How does a small protein grip a surface that is both charged and flat in places? This site on a DUF4279 domain-containing protein from Roseobacteraceae combines arginine-rich strands, whose backbone offers hydrogen bonds, with a histidine and several prolines. A binder has to replace the water around the polar groups while fitting against the rings.

The target sequence is: MTQLYHTATTAPAPLPHRIRLSDGRSRTDPASFTAEEIADAGYIASPPQPDHDPATQRLTWDGAAWGVEDIPVPDPVYRDLDSAALISLLETAGGMTPEQVVQSSNDPNLTYFWLLLKVSPFTSRANPKLPGALAGLDALGYLPNGSQAVLDGWPTA

The starting binder, a 66-residue minibinder, is: MSPEEKREARELFNKLRNEVFKEYGLPEPSKGWEIYSDMPDAEWDKEFGPADEAINEAYRKFLALR

This is the structural model for those sequences.
Amino acid sequence: MTQLYHTATTAPAPLPHRIRLSDGRSRTDPASFTAEEIADAGYIASPPQPDHDPATQRLTWDGAAWGVEDIPVPDPVYRDLDSAALISLLETAGGMTPEQVVQSSNDPNLTYFWLLLKVSPFTSRANPKLPGALAGLDALGYLPNGSQAVLDGWPTA
Amino acid sequence: MSPEEKREARELFNKLRNEVFKEYGLPEPSKGWEIYSDMPDAEWDKEFGPADEAINEAYRKFLALR
């Protein structure tokens, strides 16, 4: 296990093959470096790395000490749904029954929603009209599990 | 490390340095690497500077294998 060293400006790493002494000399035989030469060149022995779970965490260095932080979780990439898949999602996640699908398709308050569904090849989860459409279905009593259930059930790519 | 292990590590690293010099078209040091292990910075830079970063990279790979 190789001892790591840091400087005032660099994070812990193995010593380089060449260290520069304060009197303008280079030492290039690492097996022969003395502790005095290493310190004179400005290298400080680093503390041991802390335990961490490399699947979810990463090490940090603040200039004096190790730290551990969580690796950011990437945002999900959601699949665009065609109209049949969206209706299926409204049923499976939103709780719409086939009767409610038929009833809502004939509801004059939902004409714009059903027109958009009819003319659109796909609906993105990020579509800015989607929250209002789901809220309209819910408010009219056609969406038993609510808008958030549909969004939470939206399939990823 | 034991004295024998230190000698073996030095010999292996010297071979790696020689391979770097060959890649850079530089001659091997005629008097062995220990003679050059303590030099003025400017003299090292003039004599071996073109290969310095490559030698350090080879050294890092050597350490990773241990």

All structures and outcomes here are computed, so any effect on binding reflects a prediction about the modelled interface and has not been measured. Each variant is made from, and compared with, the best design so far, called the template. Substitutions are always in the binder.

What happens with Trp44 to Tyr? In the binder's third helix, this tryptophan packs against target His17, Arg18 and Thr28. The variant ranks about level with the template, which stays. Tyrosine keeps Arg18 and Thr28 and exchanges His17 for target Ser26, while binder Asp41 loses its packing on target Arg20. A smaller aromatic ring apparently covers this patch adequately.

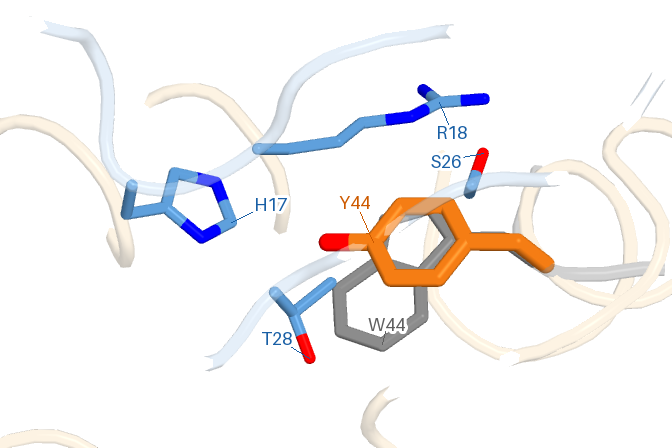
Trp44 to Tyr beside target His17, Arg18, Ser26 and Thr28, with the old side chain gray, the new one orange and target residues blue. Here and below, any dashes link polar atoms that lie close in one sampled model; a bond that most other predictions lack is treated as absent in the text.

How does Tyr59 to Arg fare? Farther along that helix, the tyrosine lies against target Pro16, His17 and Pro30. This variant ranks far worse. Arginine still reaches His17 and Pro30 and hydrogen-bonds to the backbone of target Leu15, but leaves Pro16. Binder Asn56 also stops packing on His17, and binder Arg60 loses its hydrogen bond to target Pro14. A charged group is probably a poor match for this cluster of rings.

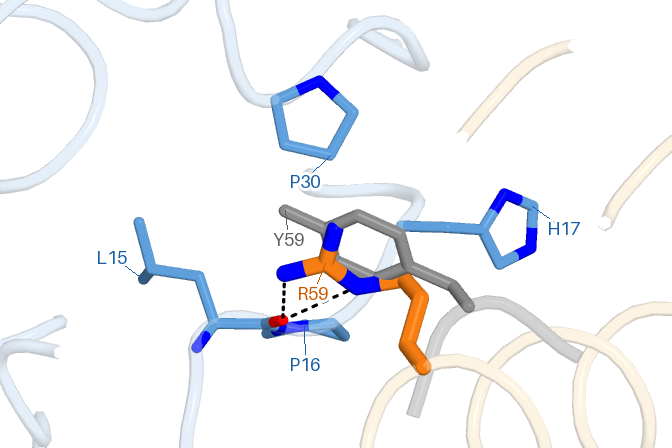
Tyr59 to Arg with target Leu15, Pro16, His17 and Pro30.

What about Arg17 to Tyr together with Ile55 to Tyr? Binder Arg17, in the first helix, hydrogen-bonds to the backbone of target Thr28, and Ile55, in the third, packs on target His17. The pair ranks far worse, and no reliable bound structure emerges. Either ring could be crowding the interface, but their effects cannot be separated.

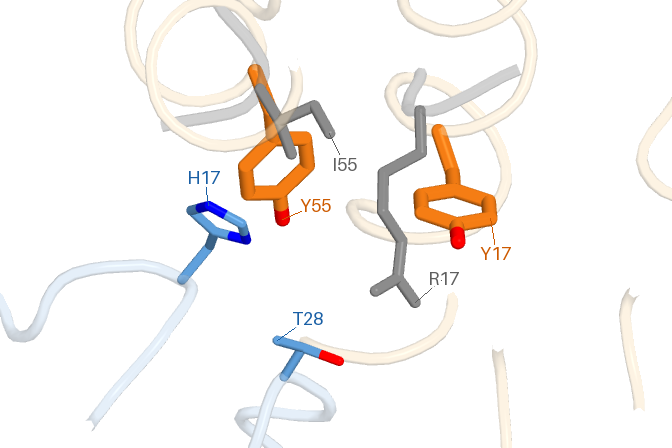
Arg17 to Tyr and Ile55 to Tyr, laid onto the template's pose near target His17 and Thr28.

Where does Tyr59 to Met land? It replaces the ring that touches target Pro16, His17 and Pro30 with a flexible, nonpolar chain. The ranking hardly moves, and tyrosine stays. Methionine packs only on His17, and binder Asp52, Asn56 and Arg60 each lose a contact. Since methionine gives up more packing than arginine did, the likelier trouble with arginine is its charge.

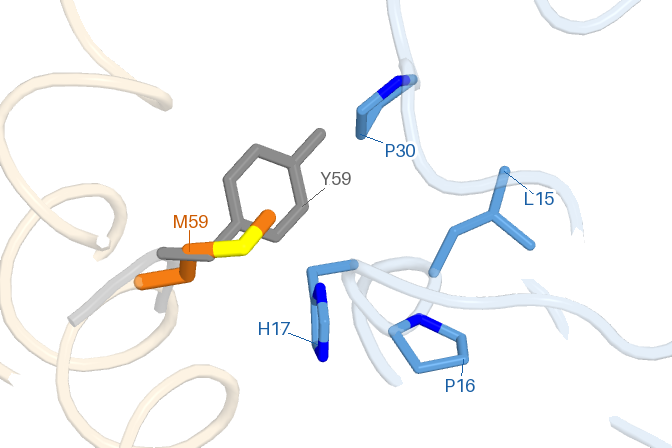
Tyr59 to Met with target Leu15, Pro16, His17 and Pro30.

What comes of Asp45 to Glu combined with Ile55 to Phe? Both sit in the third helix, where Asp45 forms salt bridges with target Arg18 and Arg20 and Ile55 rests on target His17. The result ranks far worse, with the binder's placement left uncertain. Glutamate keeps the charge but lengthens its reach, and phenylalanine adds bulk; this variant alone cannot say which matters.

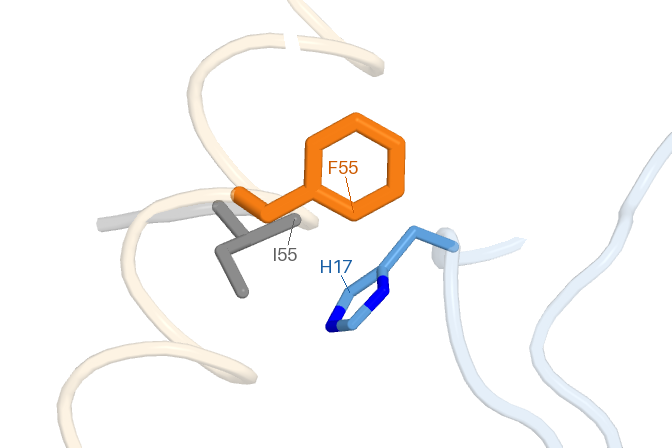
Ile55 to Phe, laid onto the template's pose next to target His17.

And Ile55 to Phe by itself? Only the branched side chain against target His17 changes. This too ranks far worse and yields no dependable complex. Phenylalanine is therefore enough to account for the previous result, leaving the effect of Glu45 unknown. The space beside the histidine may be too tight for an aromatic ring.

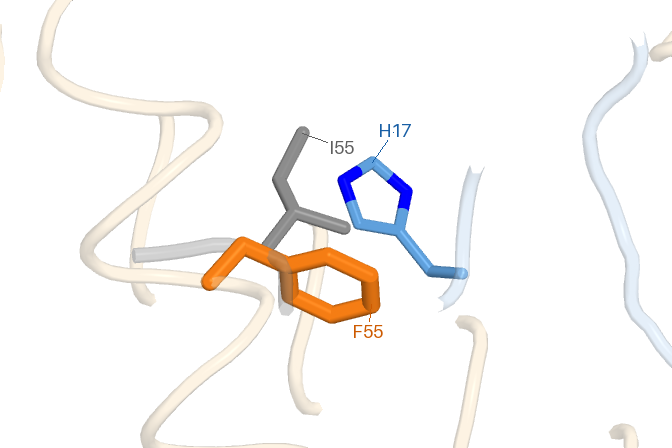
Ile55 to Phe beside target His17.

What does Asp41 to Glu do? Early in the third helix, this aspartate forms a salt bridge with target Arg18 and hydrogen-bonds to both the side chain and backbone of target Ser26. It also packs on target Arg20, Gly24 and Arg25, and its own backbone bonds to Arg18 and Gly24. Glutamate ranks far worse, and the binder has no convincing placement. The charge is unchanged, so the extra methylene probably pushes the carboxylate out of a closely fitted network.

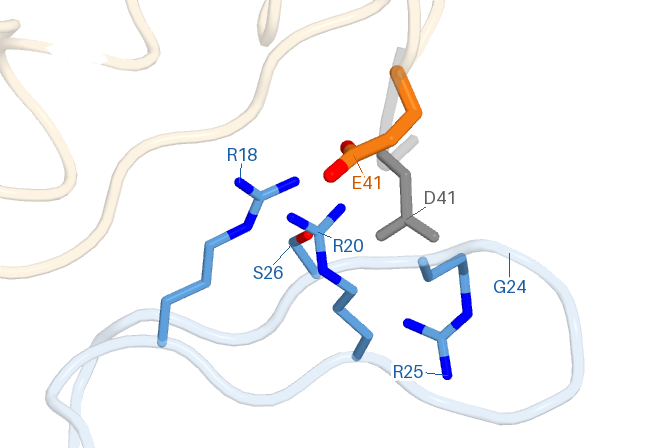
Asp41 to Glu, laid onto the template's pose among target Arg18, Arg20, Gly24, Arg25 and Ser26.

How do Arg17 to Lys and Asn56 to Gln fare together? Binder Arg17 bonds to the backbone of target Thr28. Asn56, in the third helix, packs on target Pro16 and His17 and hydrogen-bonds to the His17 backbone. The variant ranks better and becomes the template, carrying both substitutions forward. Gln56 repeats the asparagine's contacts, Lys17 has no lasting contact with the target, and binder Arg60 lets go of target Pro14. These contacts do not explain the gain, and neither substitution can be credited alone.

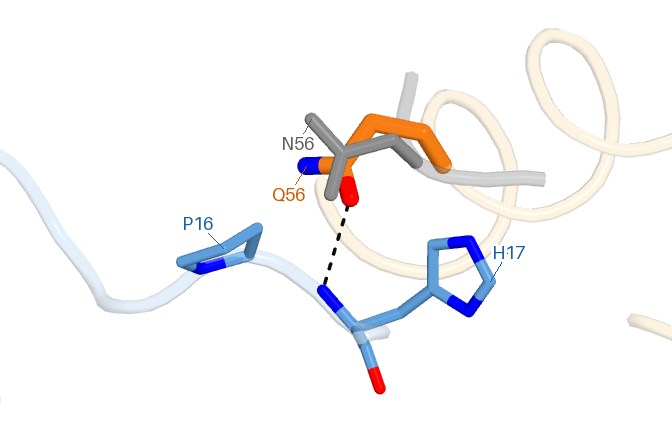
Asn56 to Gln with target Pro16 and His17.

What follows from Phe13 to Tyr plus Tyr59 to Arg? Phe13, in the first helix, packs on target His17 and Pro30, and Tyr59 touches those two and Pro16. The combination ranks far worse, without a trustworthy bound structure. Arginine at 59 was already costly on the earlier template and may be again, so little can be concluded about Tyr13.

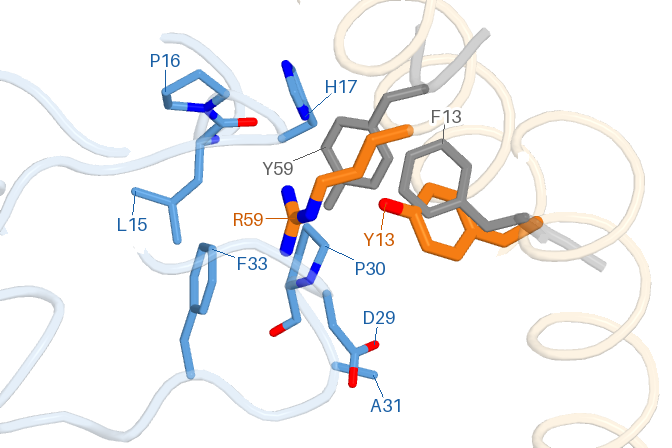
Phe13 to Tyr and Tyr59 to Arg, laid onto the template's pose near target Pro16, His17, Asp29 and Pro30.

What is the effect of Asp38 to Ser? On the binder's short strand, the aspartate forms a salt bridge with target Arg25 and packs on target Arg27. Serine ranks much the same and is not adopted. It hydrogen-bonds to Arg25 and no longer packs on Arg27. A neutral polar partner seems sufficient here, perhaps because water weakens the salt bridge.

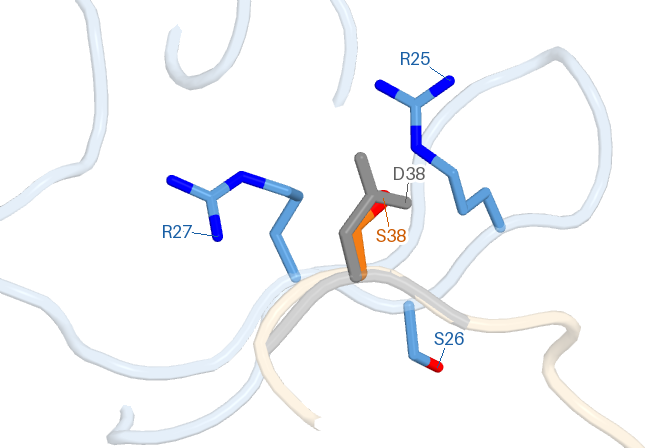
Asp38 to Ser with target Arg25, Ser26 and Arg27.

How about Met39 to Glu? This neighbouring strand residue meets the target through a backbone-to-backbone hydrogen bond with Ser26. The variant ranks far worse, and its binding position is unresolved. Glutamate has the same backbone, so that contact offers no explanation. Methionine may instead help shape this part of the binder, a role that a charged side chain could fill poorly.

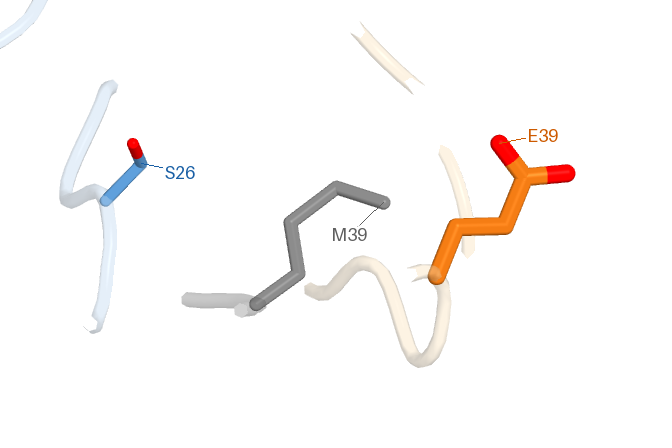
Met39 to Glu, laid onto the template's pose by target Ser26.

What does Trp44 to Asn bring? A small amide replaces the broad ring lying on target His17, Arg18 and Thr28. It ranks worse. Asparagine hydrogen-bonds to Arg18 and packs on target Ser26, but leaves His17 and Thr28. Binder Asp41 loses its salt bridge to Arg18, while binder Asp45 gains one to target Arg20. Given that tyrosine was tolerated, aromatic surface appears more useful here than an added hydrogen bond.

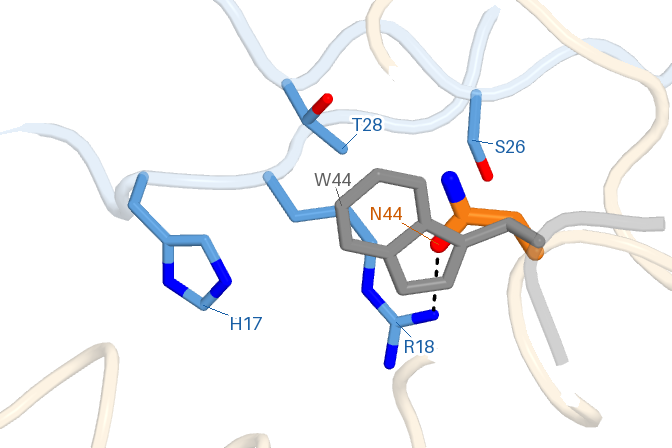
Trp44 to Asn with target His17, Arg18, Ser26 and Thr28.

Where do Arg10 to Asn and Ile55 to Arg lead? Arg10, in the first helix, packs on target Asp29 and forms a salt bridge with it, while Ile55 contacts target His17. Together they rank far worse, and no credible complex is predicted. The lost salt bridge could contribute, though the result also fits the pattern that every variant with a larger residue at 55 has fared badly.

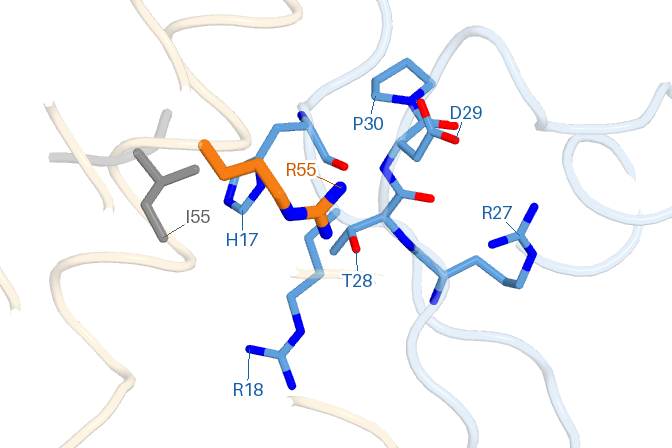
Ile55 to Arg, laid onto the template's pose near target His17, Arg18, Thr28 and Pro30.

What happens with Met39 to Phe? The strand residue whose backbone pairs with target Ser26 stays nonpolar but becomes aromatic. This variant ranks worse, though by less than the glutamate one. The backbone bond survives, so the contacts do not account for the drop. A rigid ring may fit the local structure less well than flexible methionine.

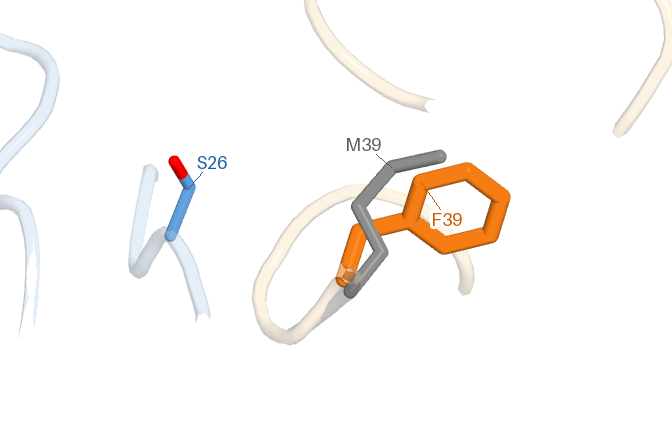
Met39 to Phe by target Ser26.

How does Ser37 to Phe compare? In the second helix, this serine makes backbone hydrogen bonds with target Arg27 and Thr28. The ranking is essentially unchanged, so serine stays. Phenylalanine keeps both bonds and adds packing on target Asp29. The position seems to work mainly through its backbone, with room for a ring that gains little from touching a carboxylate.

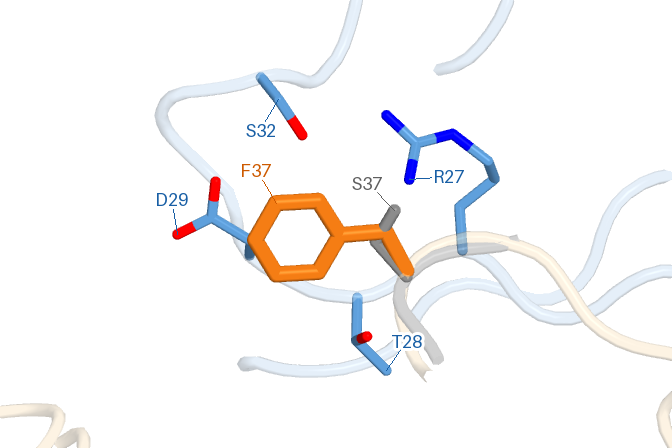
Ser37 to Phe with target Arg27, Thr28, Asp29 and Ser32.

What about Met1 to Phe with Met39 to Asn? The binder's terminal Met1 only grazes target Ala31, and Met39 pairs its backbone with target Ser26. The variant ranks far worse, leaving no reliable placement. Asn39 is the likelier cause, since the other replacements there also ranked worse, but neither substitution is tested alone.

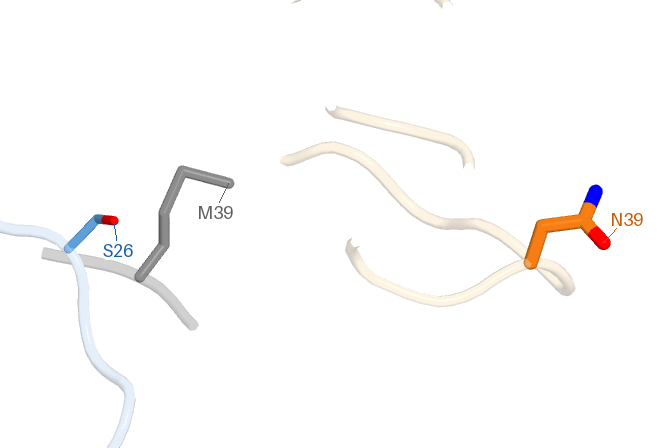
Met39 to Asn, laid onto the template's pose by target Ser26.

What does Phe13 to Tyr do on its own? It adds a hydroxyl to the ring that packs on target His17 and Pro30. The variant ranks better and becomes the template. Tyr13 only brushes target His17 and Asp29, and binder Arg10 loses its salt bridge to Asp29, so the contacts leave the improvement unexplained. The result does point to Arg59 as the liability in the earlier pairing.

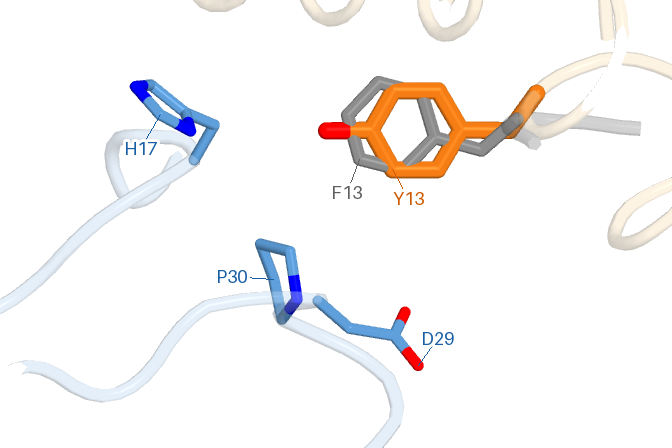
Phe13 to Tyr with target His17, Asp29 and Pro30.

The best design overall carries Phe13 to Tyr, Arg17 to Lys and Asn56 to Gln. It ranks far better than the start, and its interface is predicted with confidence.

Its sequence is: MSPEEKREARELYNKLKNEVFKEYGLPEPSKGWEIYSDMPDAEWDKEFGPADEAIQEAYRKFLALR

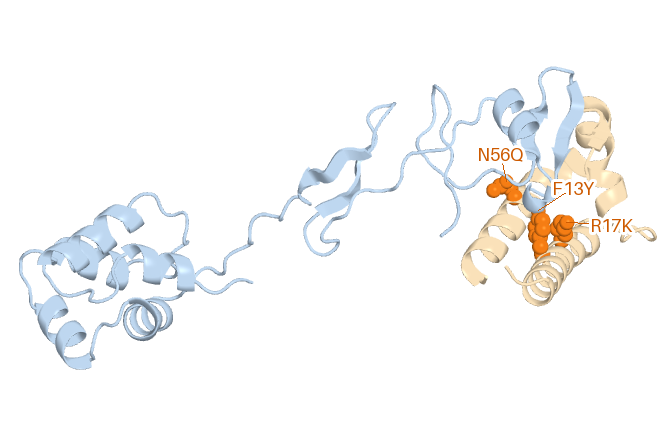
The final complex, with the target pale blue, the binder pale orange and side chains that differ from the start as orange spheres.

For this target, the predictions favor a binder whose residues 36 to 39 make backbone hydrogen bonds along target Ser26 to Thr28, with acidic side chains at 41, 45 and 52 around target Arg18. Position 41 calls for the short reach of aspartate. Position 39 does best with methionine, whereas 37 tolerates a ring and 38 accepts neutral serine.

Around target His17 and the prolines, they favor an aromatic residue at binder position 44, compact isoleucine at 55, and uncharged tyrosine or methionine at 59. Tyr13 is preferred, as is the pairing of Lys17 with Gln56, for reasons the contacts do not reveal. The changes to avoid are lengthening Asp41, enlarging Ile55, replacing Met39 with a polar or aromatic residue, shrinking Trp44 to a small amide and putting arginine at 59.